User: What are the target and the starting binder?

Advisor: The target is a Chloroflexota bacterium's RNA polymerase sigma factor 70 region 4 type 2 domain-containing protein, possibly just one domain of it: MQCSETCTTRAIVVLPPKFRRIVYLRCWRDLSFTEIGHLLKMPEATAKTYFYRARPLLGAALASSVQSASAS

The binder is an antibody Fv, numbered sequentially along each chain: VH: QVQLQQSGGGSVKPGGSLKLSCSASGFSVGMVLISWVRQTPEKRLEWVASMEPFEPPKYPDTVKGRFTISRDTVKNIVYLQMSSLRSEDTAMYYCVRFKDTSAYWGQGTTVTVSS VL: DVLLTQTPLSLPVSLGEQASISCRSSQSLLQGNGFNYLEWYLQKPGQSPKLLIYKASNRASGVPDRFSGSGSGTDFTLKISRVEAEDLGIYYCFQTSHFPPTFGGGTKLEIK

All structures and binding effects here come from prediction, not measurement.

User: Where does it sit?

Advisor: On a largely helical surface. Heavy M31 lies against target T9, I12 and W28, while heavy E52, P53 and F54 gather around target Y24. Salt bridges join heavy E52 to target R29, heavy E55 to target R21, and light K55 to target E35. This design is the first reference, the best so far against which each variant is judged.

User: What does heavy D100E + light F35Y do?

Advisor: Computed binding stays about level. In CDR-H3, heavy E100 still meets target L31, but its longer side chain brings negative charge near target E35. Light Y35 rests against that glutamate as phenylalanine does. Neither is kept.

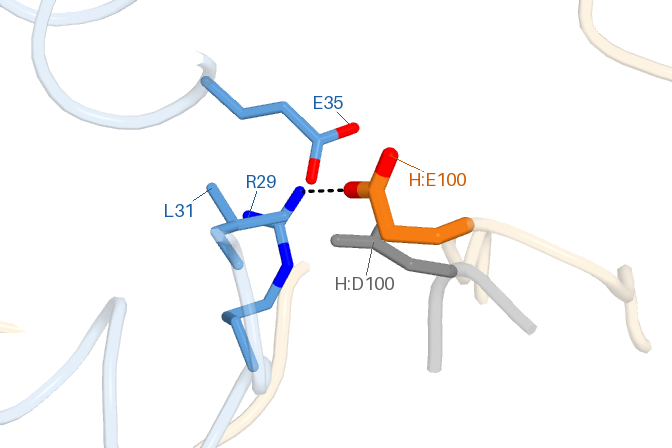
Heavy D100E near target R29, L31 and E35, with the old side chain gray, the new one orange and target residues blue. Dashes in these pictures mark polar contacts in a single prediction; a bond that most other predictions lack is treated as absent in the text.

User: And heavy V32Y + heavy D100S + light N33W?

Advisor: This is a better predicted binder and becomes the reference. In CDR-H1, heavy V32 only grazes target Y24, whereas tyrosine reaches target W28 and hydrogen-bonds to E5. Heavy S100 trades target L31 for D30 and a backbone-to-backbone hydrogen bond with R29. Heavy T101 also bonds to target D30, so removing a negative charge may ease the loop's approach. Light W33 adds target T34 to its H38 contact, while heavy L33 loses a backbone bond to target Y24. Credit cannot be assigned to one mutation.

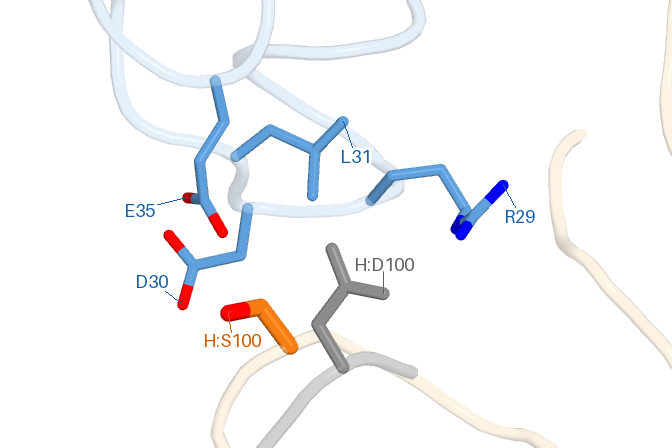
Heavy D100S with target R29, D30, L31 and E35.

User: What about light W33N + light P100T?

Advisor: The pair is predicted to be harmless, but is not adopted. Light N33 keeps target H38 and loses T34; light position 100, in CDR-L3, makes no lasting contact either way. This suggests the previous gain owes more to the heavy mutations.

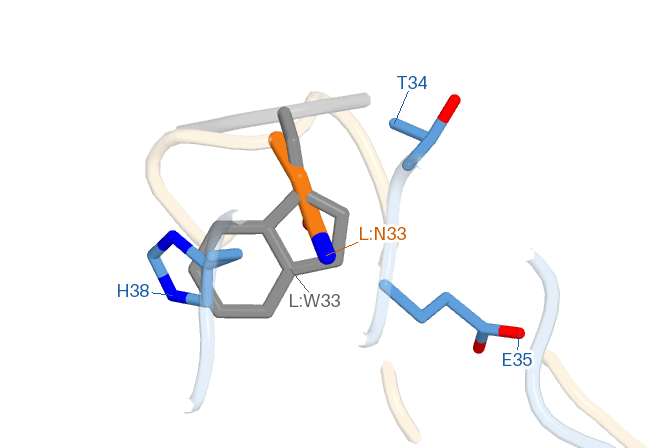
Light W33N with target T34, E35 and H38.

User: How does heavy F98L + light Y37N fare?

Advisor: Computed binding goes down. Light Y37, in CDR-L1, hydrogen-bonds to target E35, which the shorter asparagine scarcely reaches. New contacts from light Q31 and F35 apparently fail to compensate. Heavy position 98 only brushes target R29 either way, though it could matter for loop shape.

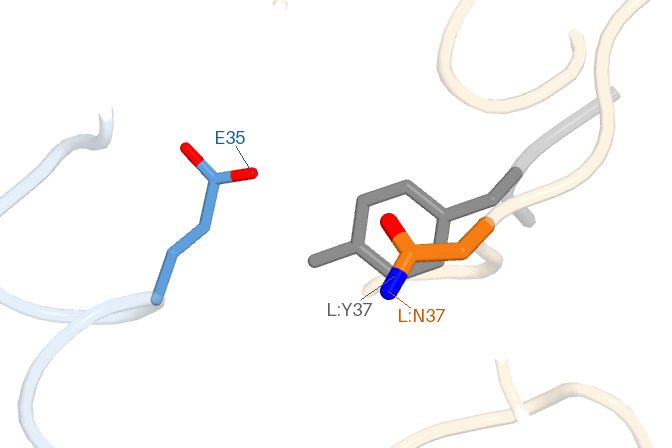
Light Y37N with target E35.

User: Heavy Y32D + heavy K99D + light W33Y?

Advisor: It is a much poorer predicted binder, with no reliable placement on the target. The reference suggests a possible cause: heavy positions 32 and 99 lie near target E5 and D30 respectively, where aspartates could be repelled. The light mutation's share is unknown.

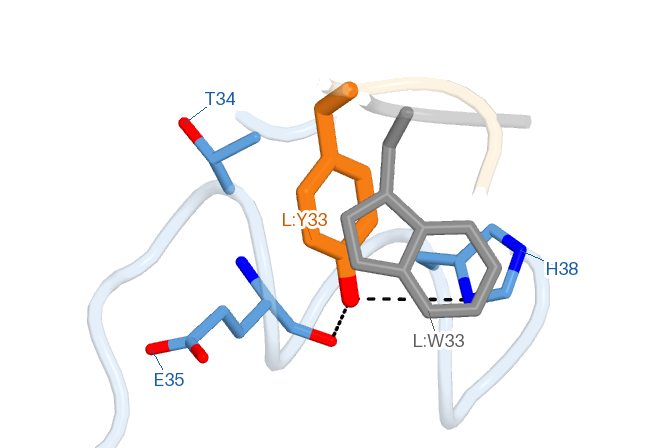
Light W33Y with target T34, E35 and H38.

User: What happens with heavy Y32I + heavy K99R?

Advisor: Together they are predicted to be harmful. Heavy I32 gives up target E5 and W28 and only skims Y24. Heavy R99 gains a hydrogen bond to the target W28 backbone, and heavy M31 and L33 pick up target Y24. Losing the tyrosine seems the likelier cost.

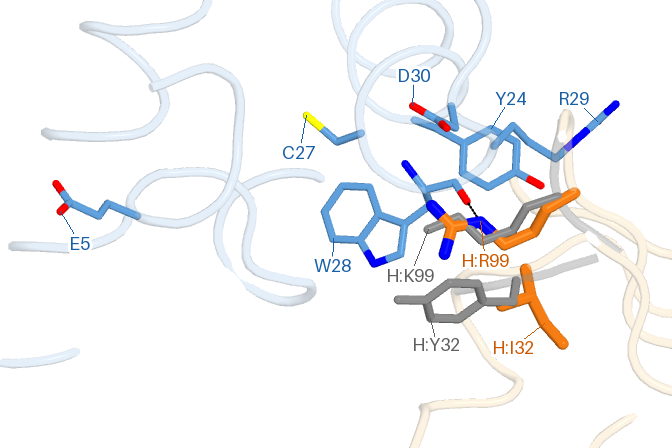
Heavy K99R and Y32I with target E5, Y24, C27, W28, R29 and D30.

User: And heavy G26Y + heavy Y32H?

Advisor: Computed binding hardly moves, so the reference stands. Heavy H32 preserves the hydrogen bond to target E5 and the W28 contact, suggesting that another polar ring can do tyrosine's job. Heavy position 26 remains at the fringe, near target E5.

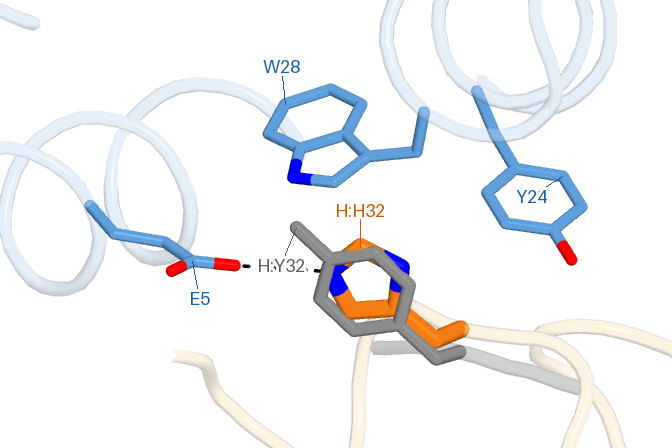
Heavy Y32H with target E5, Y24 and W28.

User: What about heavy M31Y + heavy E52R?

Advisor: Computed binding goes down sharply, and no trustworthy pose emerges. Heavy E52, in CDR-H2, pairs with target R29 and hydrogen-bonds to Y24; arginine would set positive charge against positive. Heavy Y31 might also crowd the space beside target I12 and W28.

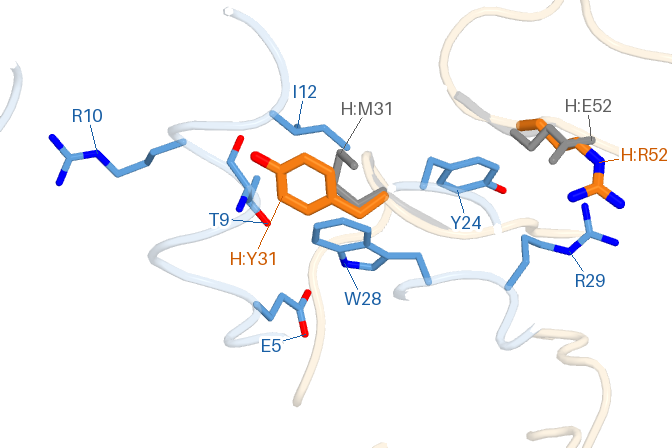
Heavy M31Y and E52R laid onto the reference pose, with target E5, T9, R10, I12, Y24, W28 and R29.

User: Heavy Y32F + heavy L33T?

Advisor: The predicted harm is large, and the binder's position becomes uncertain. Phenylalanine lacks the hydroxyl that can bond to target E5, and threonine offers less surface than heavy L33 lays against target R29. Either loss could contribute.

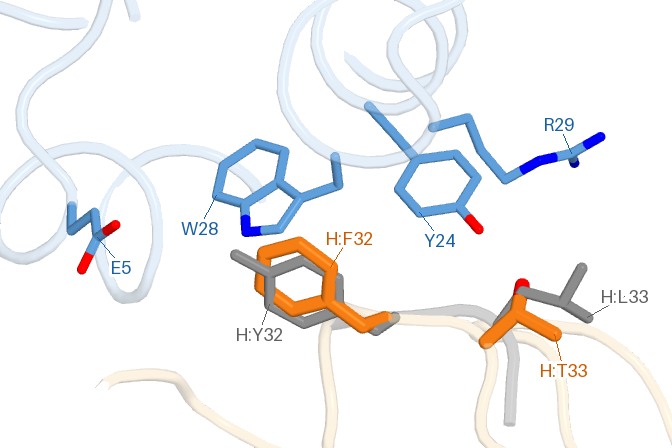
Heavy Y32F and L33T with target E5, Y24, W28 and R29.

User: How about heavy Y32E + heavy F54I?

Advisor: This is a far poorer predicted binder, without a dependable pose. Heavy E32 would put an acid near target E5, while heavy I54 removes the ring lying against target R20 and Y24. The two effects cannot be separated.

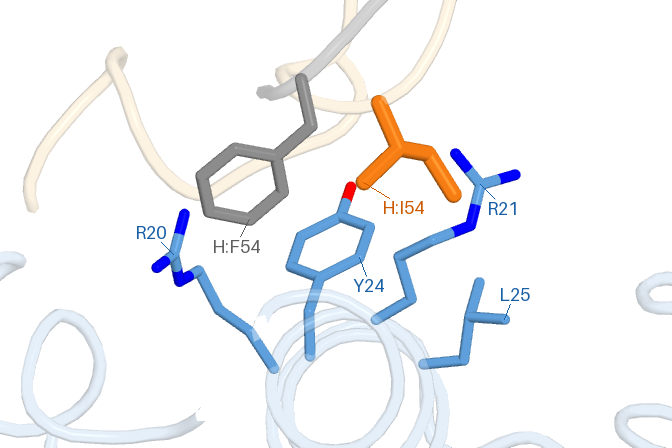
Heavy F54I with target R20, R21, Y24 and L25.

User: And heavy E52D + light F35L?

Advisor: These are predicted to be harmless, though neither carries forward. Heavy D52 retains the target Y24 hydrogen bond and R29 salt bridge, so charge seems to matter more than length. Light L35 still contacts target E35, and heavy K99 settles against target R29.

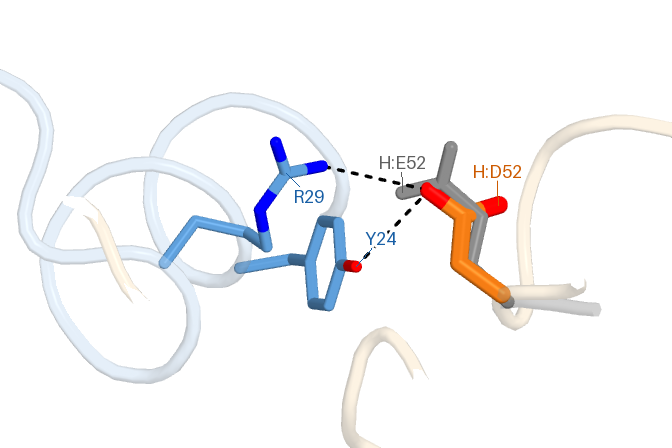
Heavy E52D with target Y24 and R29.

User: What does heavy P53D + light F35K do?

Advisor: Computed binding goes down. Heavy D53 still touches target Y24, but neighbouring heavy E52 no longer lies against it, perhaps because proline shapes the loop. Light K35 loses steady contact with target E35 despite their opposite charges. Heavy K99 gains target W28, apparently to little benefit.

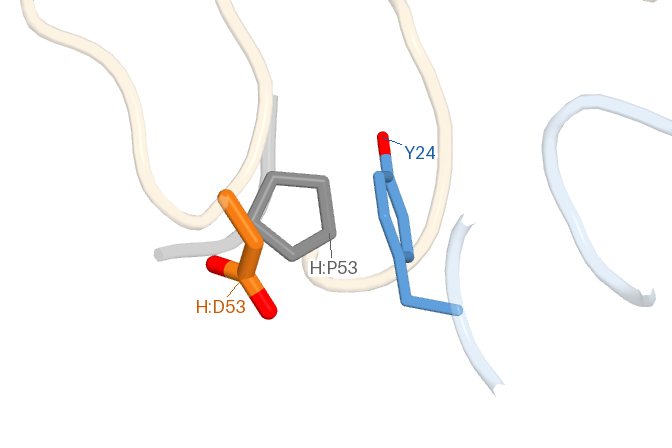
Heavy P53D with target Y24.

User: Heavy M31I + heavy K99R?

Advisor: Computed binding goes up, making this the reference. Heavy I31 keeps target I12 and W28, though not T9. Where heavy K99 makes only glancing contact, arginine's multiple donors hydrogen-bond to the backbone of target C27 and W28, and it rests against D30. That plausibly helps, and fits Y32I being the earlier liability, but arginine is not tested alone.

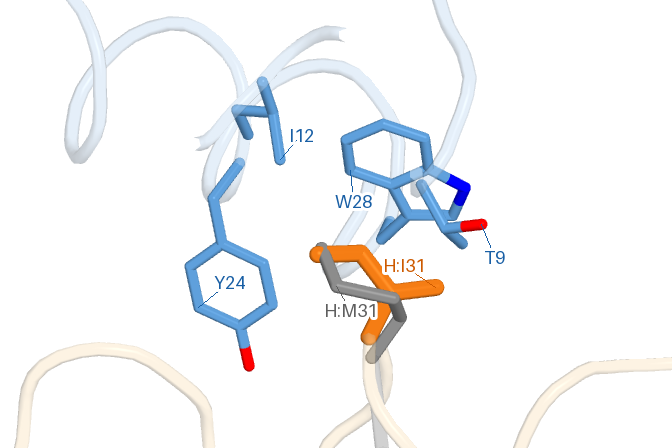
Heavy M31I with target T9, I12, Y24 and W28.

User: What about heavy S28D + heavy A103S?

Advisor: The pair is predicted to be helpful and joins the reference. Heavy S28 hardly reaches target T9; aspartate hydrogen-bonds to its side chain and backbone and contacts T8. Heavy position 103 has no steady contact, so D28 is the likelier contributor. Heavy F54 gains a backbone hydrogen bond with target R21, while heavy R99 loses its bond to target W28.

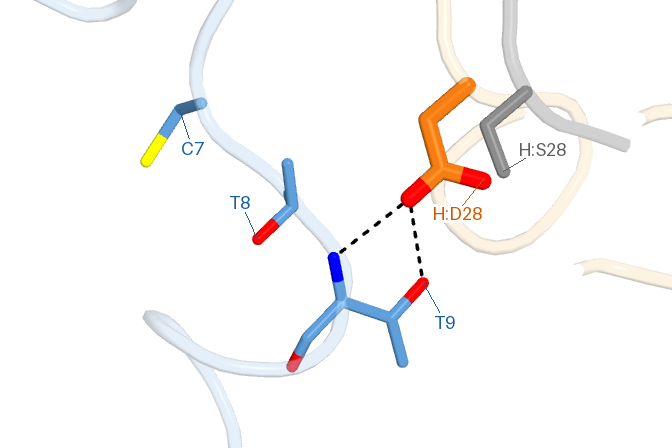
Heavy S28D with target C7, T8 and T9.

User: And heavy F27L + heavy F54Y?

Advisor: Computed binding goes down steeply. Heavy F54 touches target I12, R20, R21 and Y24, but tyrosine keeps only Y24 and loses the backbone bond to R21. Its hydroxyl may not fit there. Heavy position 27 stays marginal to target E5, although leucine could alter CDR-H1's shape.

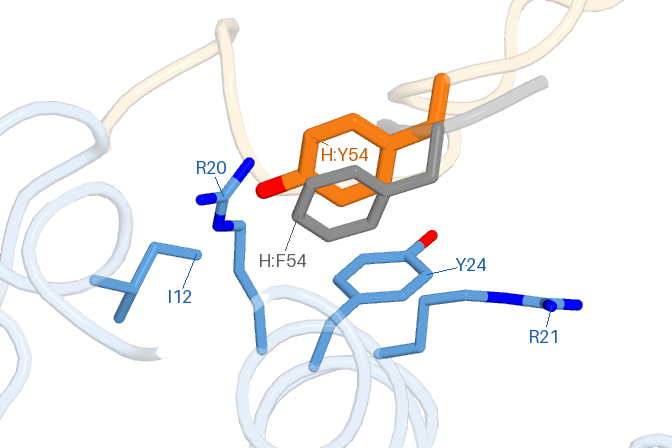
Heavy F54Y with target I12, R20, R21 and Y24.

User: Heavy I31R + heavy T101Q?

Advisor: The result is a poorer predicted binder. Heavy R31 contacts target T9 and W28, as isoleucine now does, and bonds to the T8 backbone. However, heavy Q101 loses the hydrogen bond to target D30, heavy D28 its bond to the target T9 backbone, and heavy F54 its target I12 contact. Those losses seem to outweigh the gain.

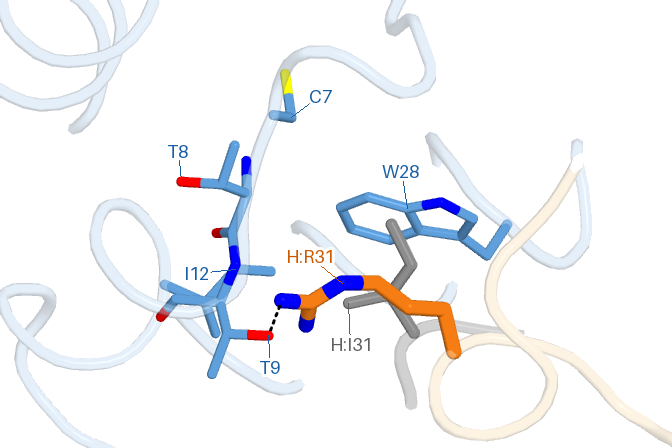
Heavy I31R with target C7, T8, T9, I12 and W28.

User: How does light W33F + light K55A fare?

Advisor: It is predicted to be very harmful, leaving no credible pose. Alanine removes the CDR-L2 salt bridge to target E35. Since light position 33, beside target H38, tolerates even asparagine, the missing lysine is the stronger suspect.

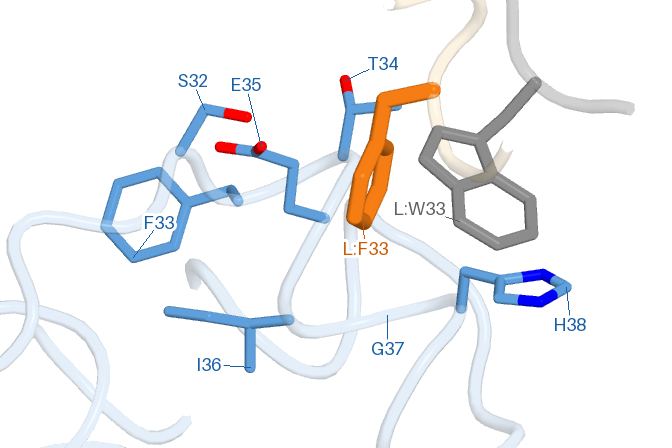
Light W33F laid onto the reference pose, with target residues S32 through H38.

User: Which design comes out best?

Advisor: The one carrying heavy S28D + M31I + V32Y + K99R + D100S + A103S and light N33W: VH: QVQLQQSGGGSVKPGGSLKLSCSASGFDVGIYLISWVRQTPEKRLEWVASMEPFEPPKYPDTVKGRFTISRDTVKNIVYLQMSSLRSEDTAMYYCVRFRSTSSYWGQGTTVTVSS VL: DVLLTQTPLSLPVSLGEQASISCRSSQSLLQGWGFNYLEWYLQKPGQSPKLLIYKASNRASGVPDRFSGSGSGTDFTLKISRVEAEDLGIYYCFQTSHFPPTFGGGTKLEIK

It is a far better predicted binder than the start, with moderate confidence in its interface. In this model heavy Y32 retains only target W28, heavy R97 pairs with target E5, and heavy R99 forms a salt bridge with target D30.

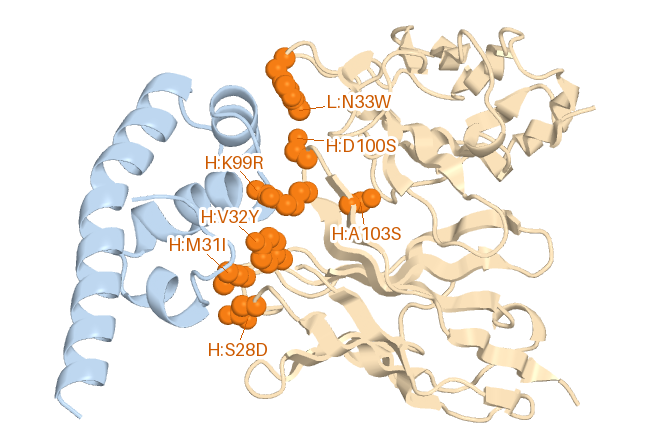
The final complex, target pale blue and binder pale orange, with side chains that differ from the start as orange spheres.

User: So what does this target want?

Advisor: The predictions favor nonpolar contact around target I12, Y24 and W28, from heavy I31, P53 and F54, plus a polar ring, tyrosine or histidine, at heavy 32. They favor acids at heavy 28 for target T9 and heavy 52 for target R29, and small polar residues at heavy 100 and 101 with arginine at 99 around target D30. Target E35 is best met by light Y37 and K55, while light 33 and 35 allow some variety.

They disfavor like charges near target E5, D30 or R29, replacing heavy F54, and shortening light Y37 or K55. Because mutations come in groups, each single-position preference remains an inference.